Binding 8-oxo-dGTP diphosphatase from Erwiniaceae at this site is a problem of mixed chemistry. Aromatic rings and prolines offer greasy surfaces, but they lie among polar groups, mostly on loops. A nanobody has to cover the former without stranding the latter away from water.

The target sequence: MRKNSVSDFEFTGVKLALIYRDKIVVIRRDNNPNIPYPDMYDVTGGTREGNETPMECAFREAREELNLSLTSELVIWMKNYSDHPQGYFMVCNIERYHVDSMRLGNEGQYISLMDLNNFLKSENVVPFVKARLNDYITS

The starting nanobody: EVQLVESGGGLVQAGGSLRLSCAASGSILNALDVGWYRQAPGKQRVVVASILSSGIPFYSNSVKGRFTISRDNAKNTVYLQMNSLKPEDTAVYYCWLQRDFSTNYWGQGTQVTVSS

Here is the predicted structure of the unmutated complex.
């Protein structure tokens, strides 16, 4: 049997890049020295709860952090990496109505739409997010 | 629980070199990211360099070309080779390991002082 019998069972978290045209949805991480990558630019995502699938986890995090209700047809790319099999990285194309409805939830300083090229060039982006997004861009 | 112990800090003249080491009490093999932050007096702790589980390194623009990060998974150790040191590199350097998206660990830090 293929990948999803082991990888889905063992994963602990997801990250989800939301792309609108040439922009990416960015969350500015809290400036709290006790969290990973404080005060850096990130994408939505977080830790698995219960027995969620990777998609269920990603959609719950988007609801909680951005007040967005996403559906599976919006996911255009998903990858689990053998060097960190407990994590998934996903990319969604979102629509204008998602952009218009987004609201910051309980975590992070603010949300913004950032030019994708500027995001990829910024040294203030969480490094593994930048690496994963570059992988998508060049795939 | 992972404990991180830094070594290799000290006083060095501008233009000199230092090599920092960070020994981890547990496996770093599948850690999402490991690396080094630094905190200069009166400033926030900022990333210097990190190296992903895949081996892909990242460097802040201020150190790119001068510093080299590496990891030895068999020894559970991360290294930072610092060349062409400048007074602006003076800071406490912290080893850091991120296990997954929400769990990270910090060392206690080692002082690097670059005199002119």
């Amino acid at each position: 049997m293929r990948k999803n019998s082991v990888s889905d069972f063992e994963f602990t978290g997801v990250k989800l890049a939301l792309i609108y045209r040439d922009k990416i949805v960015v969350i500015r991480r809290d400036n709290n020295p006790n969290i990973p990558y404080p005060d850096m630019y990130d994408v939505t995502g977080g830790t698995r709860e219960g027995n969620e699938t990777p998609m269920e986890c990603a959609f719950r995090e988007a609801r909680e952090e951005l007040n967005l209700s996403l559906t599976s047809e919006l996911v255009i790319w998903m990858k689990n990496y053998s060097d960190h099999p407990q994590g998934y990285f996903m990319v969604c194309n979102i629509e204008r109505y998602h952009v218009d409805s987004m609201r910051l939830g309980n975590e992070g300083q603010y949300i913004s739409l950032m030019d994708l090229n500027n995001f990829l060039k910024s040294e203030n982006v969480v490094p593994f997010v930048k690496a994963r997004l570059n992988d998508y861009i060049t795939s | 629980e992972v404990q991180l112990v830094e070594s290799g800090g000290g006083l060095v003249q501008a233009g000199g070199s230092l090599r920092l080491s960070c020994a981890a009490s547990g496996s770093i093999l599948n850690a999402l990211d490991v690396g080094w932050y630094r905190q200069a007096p009166g400033k926030q702790r900022v990333v210097v360099a990190s190296i992903l589980s895949s081996g892909i390194p990242f460097y802040s623009n201020s150190v790119k070309g001068r510093f080299t990060i590496s990891r030895d998974n068999a020894k559970n150790t991360v290294y930072l080779q610092m060349n062409s040191l400048k007074p602006e590199d003076t800071a406490v350097y912290y080893c850091w390991l991120q296990r997954d998206f929400s769990t990270n660990y910090w060392g206690q830090g080692t002082q690097v002082t670059v005199s002119s």

Residues are numbered sequentially along each chain, not by an antibody scheme. All structures and binding effects here are computed rather than measured, so they may be mistaken.

At the start, the binder's CDR1 and CDR2 meet the target's Asp83–His84 loop and the helix bearing Phe128. CDR3 lies against the target's Pro36 and Tyr37, and its Phe101 rests on the target's Gly13–Lys15 strand. Each mutant is made from the running best and compared with it.

## I56E in CDR2

I56E outperforms the starting design in silico. The binder's Ile56 has no consistent contact with the target, and glutamate only grazes the target's Ala131, so contacts explain little. An exposed position may simply suit a charged side chain. This mutant becomes the running best.

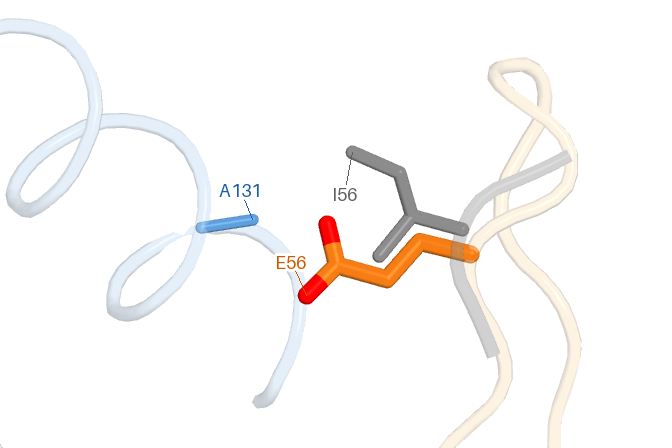
I56E near the target's Ala131, with the old side chain in gray, the new one in orange and target residues in blue. The close-ups each come from a single predicted structure, whose polar contacts are dashed; the text follows the consensus of the predictions, so the two can differ.

## D33A in CDR1

With D33A, computed binding goes down. The binder's Asp33 both hydrogen-bonds to the target's Tyr37 and rests against it. Alanine has no polar group to offer and hardly reaches the tyrosine, which probably explains the loss. Asp33 stays.

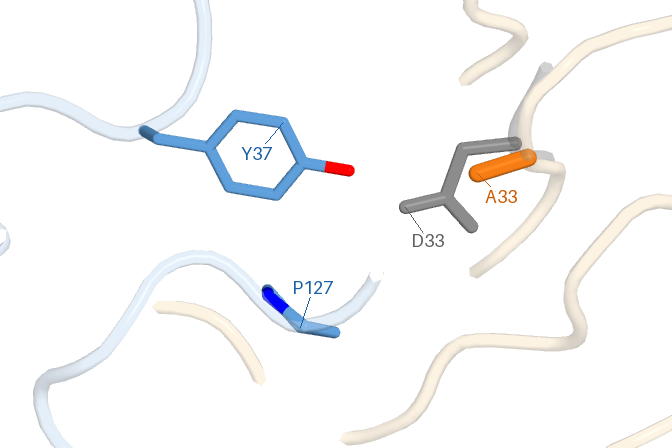
D33A with the target's Tyr37 and Pro127.

## N30G in CDR1

N30G is predicted to weaken binding sharply. In the running best, Asn30 hydrogen-bonds to the backbone of the target's Asp83, while its own backbone bonds to the target's His84 and Gln86. The mutant yields no reliable pose. Removing the side chain may loosen CDR1, so the asparagine is kept.

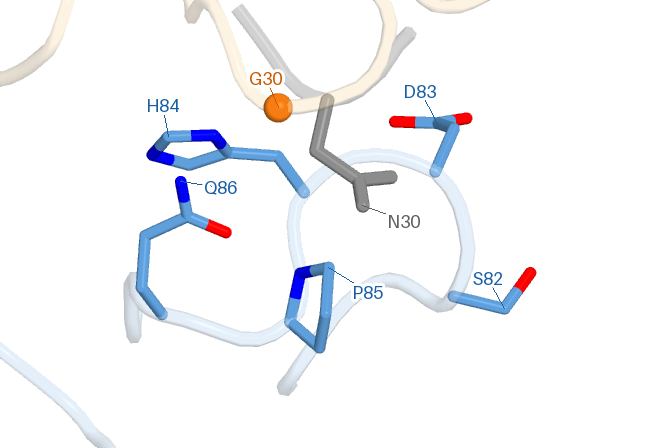
N30G laid onto the earlier design's pose, beside target residues Ser82 through Gln86.

## Q98L in CDR3

Q98L is a far better predicted binder. Gln98 lies against the target's Pro36, whereas leucine covers both Pro36 and Tyr37. The binder's Leu52 also gains contact with the target's Pro127. Replacing a polar amide with hydrocarbon plausibly suits these two rings. The running best is now I56E+Q98L.

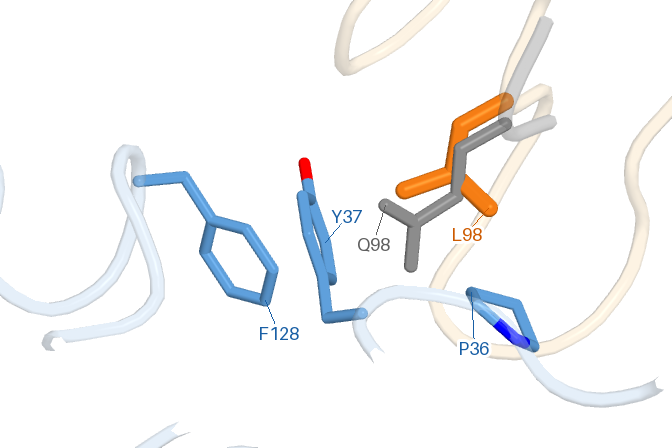
Q98L with the target's Pro36, Tyr37 and Phe128.

## L98F in CDR3

L98F underperforms in silico. Phenylalanine keeps leucine's partners and also reaches the target's Pro85 and Phe128, but its neighbors shift. The binder's Leu32 moves from the target's His84 to Asp83, Asn30 changes its bonding to His84, and Ser53 no longer nestles against Asp83. The ring's bulk may disturb more than it adds. Leu98 remains.

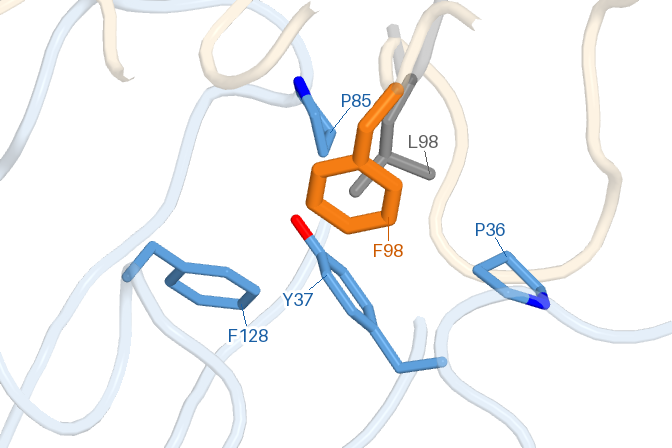
L98F among the target's Pro36, Tyr37, Pro85 and Phe128.

## S53K in CDR2

Computed binding drops steeply with S53K. The binder's Ser53 sits snugly against the target's Asp83 and hydrogen-bonds to it. Lysine might seem a natural partner for an acid, yet the mutant cannot be placed with confidence. The gap is perhaps too tight for a long side chain, and serine is retained.

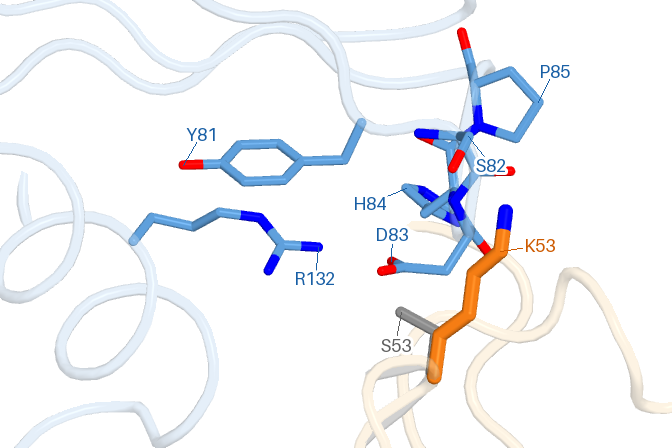
S53K laid onto the earlier design's pose, with the target's Tyr81 through Pro85 and Arg132.

## N30S in CDR1

N30S is a much poorer predicted binder. The backbone hydrogen bond from Asn30 to the target's His84 disappears, and serine only brushes His84 and Pro85. The binder's Phe101 also loses the target's Lys15, though Gln44 gains a bond to the target's Asn31. Like glycine, serine may be too small to seat this loop, and it is not adopted.

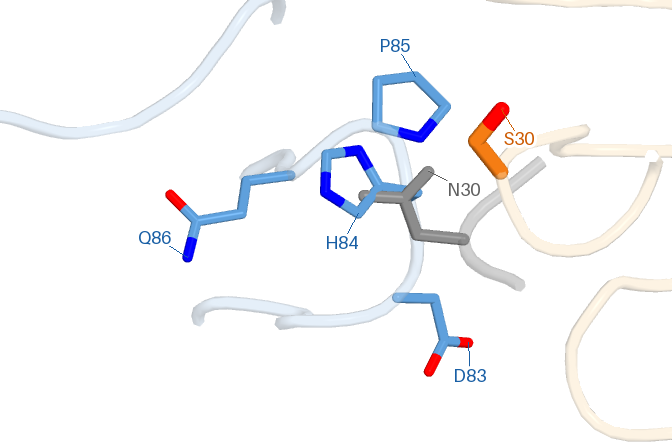
N30S beside target residues Asp83 through Gln86.

## L52M in CDR2

L52M is predicted to weaken binding. The binder's Leu52 leans on the target's Pro127 and Phe128, while methionine keeps Phe128 and trades Pro127 for Ala131. Both side chains are hydrophobic, so leucine's compact, branched shape probably makes the difference. The running best is unchanged.

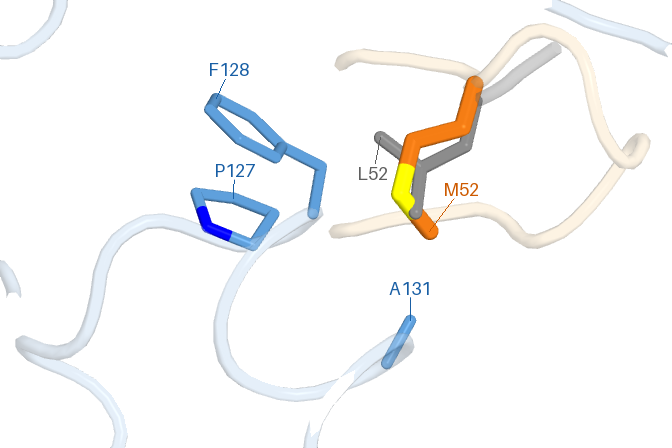
L52M against the target's Pro127, Phe128 and Ala131.

## D100Q in CDR3

D100Q underperforms badly in silico. The binder's Asp100 makes only glancing contact with the target's Thr12 and His84, yet the glutamine mutant has no dependable pose. Such light contacts do not explain so large an effect. Asp100 is kept.

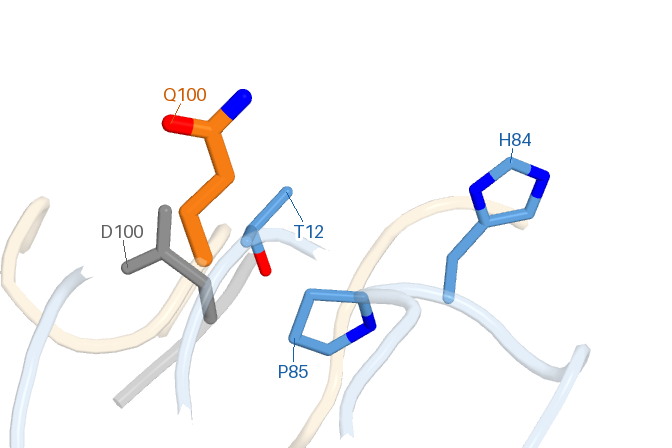
D100Q near the target's Thr12, His84 and Pro85.

## N30L in CDR1

N30L leaves computed binding about the same. Leucine preserves Asn30's backbone hydrogen bond to the target's His84 and adds packing against the target's Phe9, Asp83 and Pro85. It is close to asparagine in size and branching, which suggests that shape matters more than polarity here. With no clear gain, Asn30 stays.

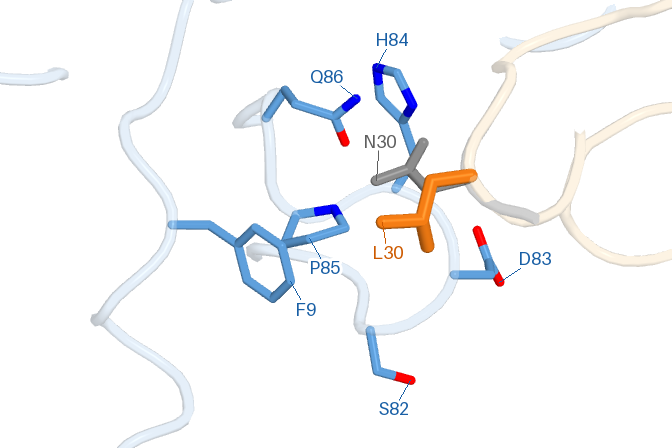
N30L with the target's Phe9 and Ser82 through Gln86.

## L52F in CDR2

L52F sends computed binding far down. Phenylalanine touches the target's Pro127 and Phe128 just as leucine does, but the target's His84 now hydrogen-bonds to the backbone of the binder's Arg99 instead of Asn30. The bigger ring may nudge the binder out of position. As with methionine, the predictions prefer leucine, which remains.

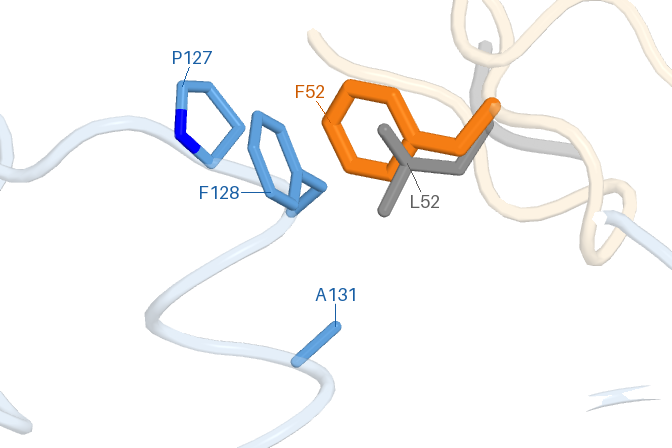
L52F against the target's Pro127, Phe128 and Ala131.

## D100E in CDR3

D100E is predicted to weaken binding greatly. Aspartate skims the target's Thr12 and His84, and glutamate skims Thr12 and Pro85, a change too faint to account for the result. Charge alone is evidently not enough. Glutamine and glutamate are both a carbon longer than aspartate, so length may matter, perhaps for the shape of CDR3. Aspartate stays.

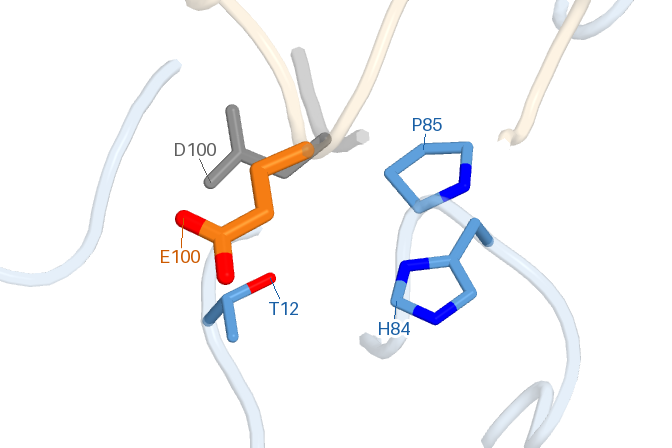
D100E near the target's Thr12, His84 and Pro85.

## W96Y in CDR3

W96Y is a far poorer predicted binder. Both side chains rest on the target's Tyr37, and the mutant even adds contacts, from the binder's Leu98 to the target's Phe128 and from Phe101 to the target's Gly87. The contacts therefore offer no explanation, though tryptophan's broader ring may cover Tyr37 more fully. Trp96 is retained.

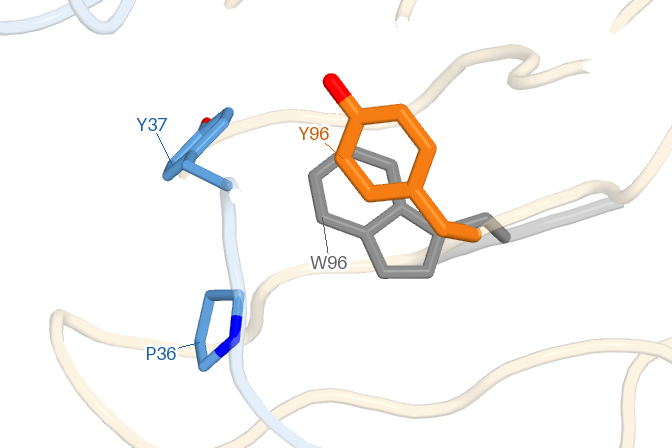
W96Y with the target's Pro36 and Tyr37.

## D33R in CDR1

With D33R, computed binding falls a long way. Aspartate's hydrogen bond and packing with the target's Tyr37 give way to a complex with no trustworthy pose. Arginine is much longer and reverses the charge, and either could be responsible. The mutation is dropped.

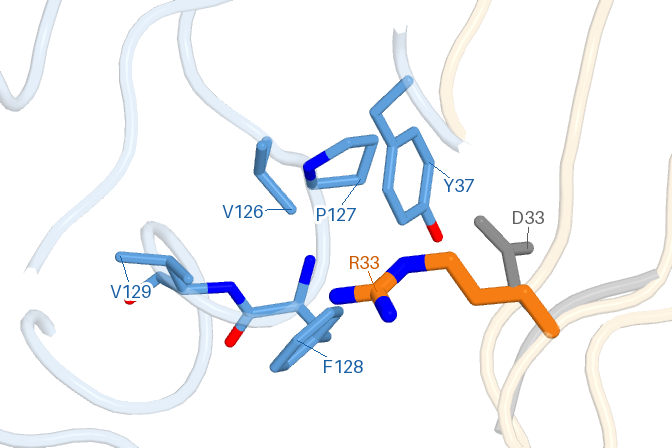
D33R laid onto the earlier design's pose, with the target's Tyr37 and Val126 through Val129.

## N30K in CDR1

N30K underperforms by a wide margin in silico. Lysine lies against the target's His84 but loses Asn30's backbone hydrogen bond to it, while the binder's Leu32 and Phe101 pick up the target's Pro85. Of the replacements here, only leucine keeps that bond and holds its predicted binding, suggesting a need for a medium-sized, neutral side chain. Asn30 remains.

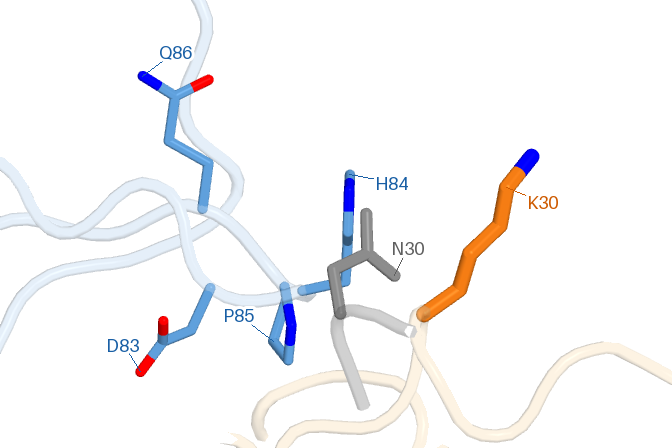
N30K beside target residues Asp83 through Gln86.

## L32F in CDR1

L32F is predicted to weaken binding severely. The binder's Leu32 touches the target's His84 and Phe128, but phenylalanine keeps only His84. Asn30 loses its bond to His84, Ser53 leaves the target's Asp83 for the His84 backbone, and framework residues Gln44 and Val47 meet the target's Asn31 and Met40. The ring seems to force a different pose, so leucine stays.

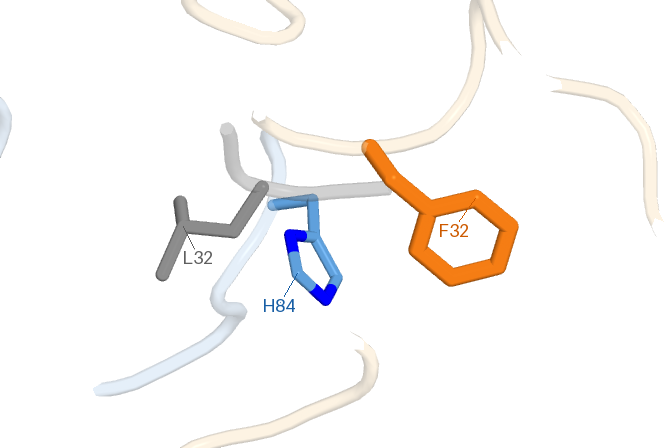
L32F by the target's His84, with the old binder laid onto the new pose.

## D33L in CDR1

D33L makes a much poorer predicted binder. Leucine packs against the target's Tyr37 and Phe128 but cannot form aspartate's hydrogen bond to Tyr37. The binder's Leu52 loses the target's Pro127 and Phe128, and Asn30 loses its bond to His84, despite new contacts along CDR3. With alanine and arginine also faring worse, this position appears to need a short hydrogen-bond acceptor. Asp33 is kept.

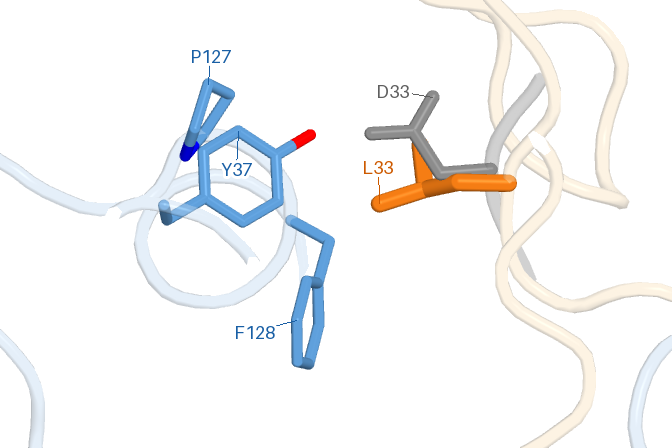
D33L with the target's Tyr37, Pro127 and Phe128.

## F58I in CDR2

F58I makes no real difference to computed binding. The binder's Phe58 rests on the target's Pro127, and isoleucine does likewise, so this contact apparently does not need an aromatic ring. The running best keeps Phe58.

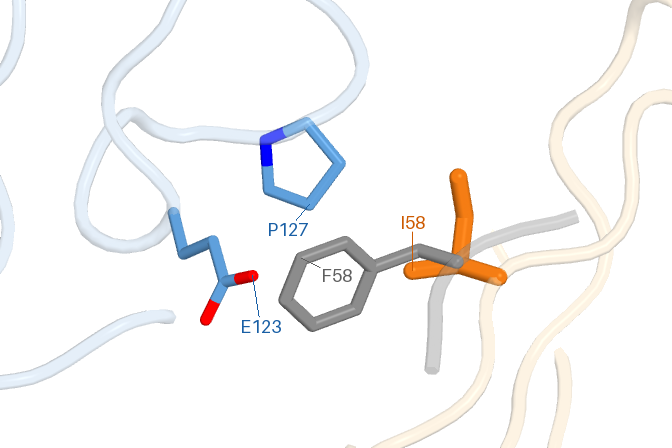
F58I near the target's Glu123 and Pro127.

## What the target wants

The best design overall is I56E+Q98L, a far better predicted binder than the start, with a confidently modelled interface.

Its sequence: EVQLVESGGGLVQAGGSLRLSCAASGSILNALDVGWYRQAPGKQRVVVASILSSGEPFYSNSVKGRFTISRDNAKNTVYLQMNSLKPEDTAVYYCWLLRDFSTNYWGQGTQVTVSS

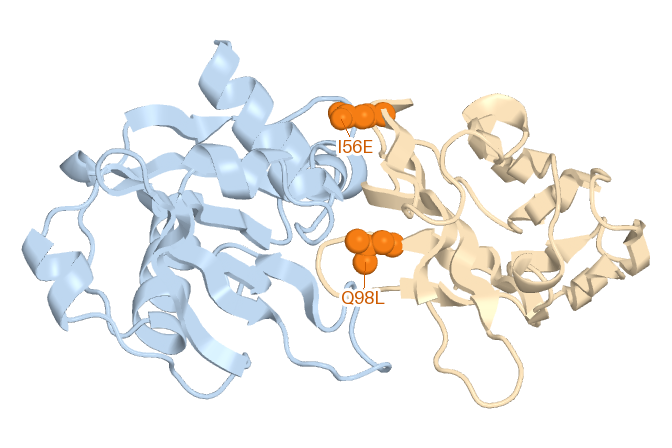
The final complex, with the target in pale blue, the binder in pale orange and the side chains that differ from the start as orange spheres.

The predictions favor closely fitted hydrophobic side chains on the target's rings. The binder's Trp96 and Leu98 cover the target's Tyr37, with Leu98 also on Pro36. Leu32 spans the target's His84 and Phe128, and Leu52 spans Pro127 and Phe128. Position 58 accepts phenylalanine or isoleucine, while position 56, at the margin, does better with glutamate than isoleucine.

They also favor short polar partners: the binder's Asp33 for the target's Tyr37, and Ser53 for its Asp83. Asp100 is preferred despite its faint contacts. Position 30 takes asparagine or leucine, either of which preserves the backbone bond to the target's His84. The binder's Phe101 on the Gly13–Lys15 strand, Ser102 on Thr47, Asn104 on Pro36 and Lys64 on Glu123 complete the modelled interface, though none was varied.

The changes to avoid, on these predictions, are phenylalanine in place of leucine at 32, 52 or 98, methionine at 52, tyrosine at 96, long positive side chains at 30, 33 or 53, tiny ones at 30, nonpolar ones at 33 and longer ones at 100. Extra contacts do not by themselves improve predicted binding, especially when they displace those already in place.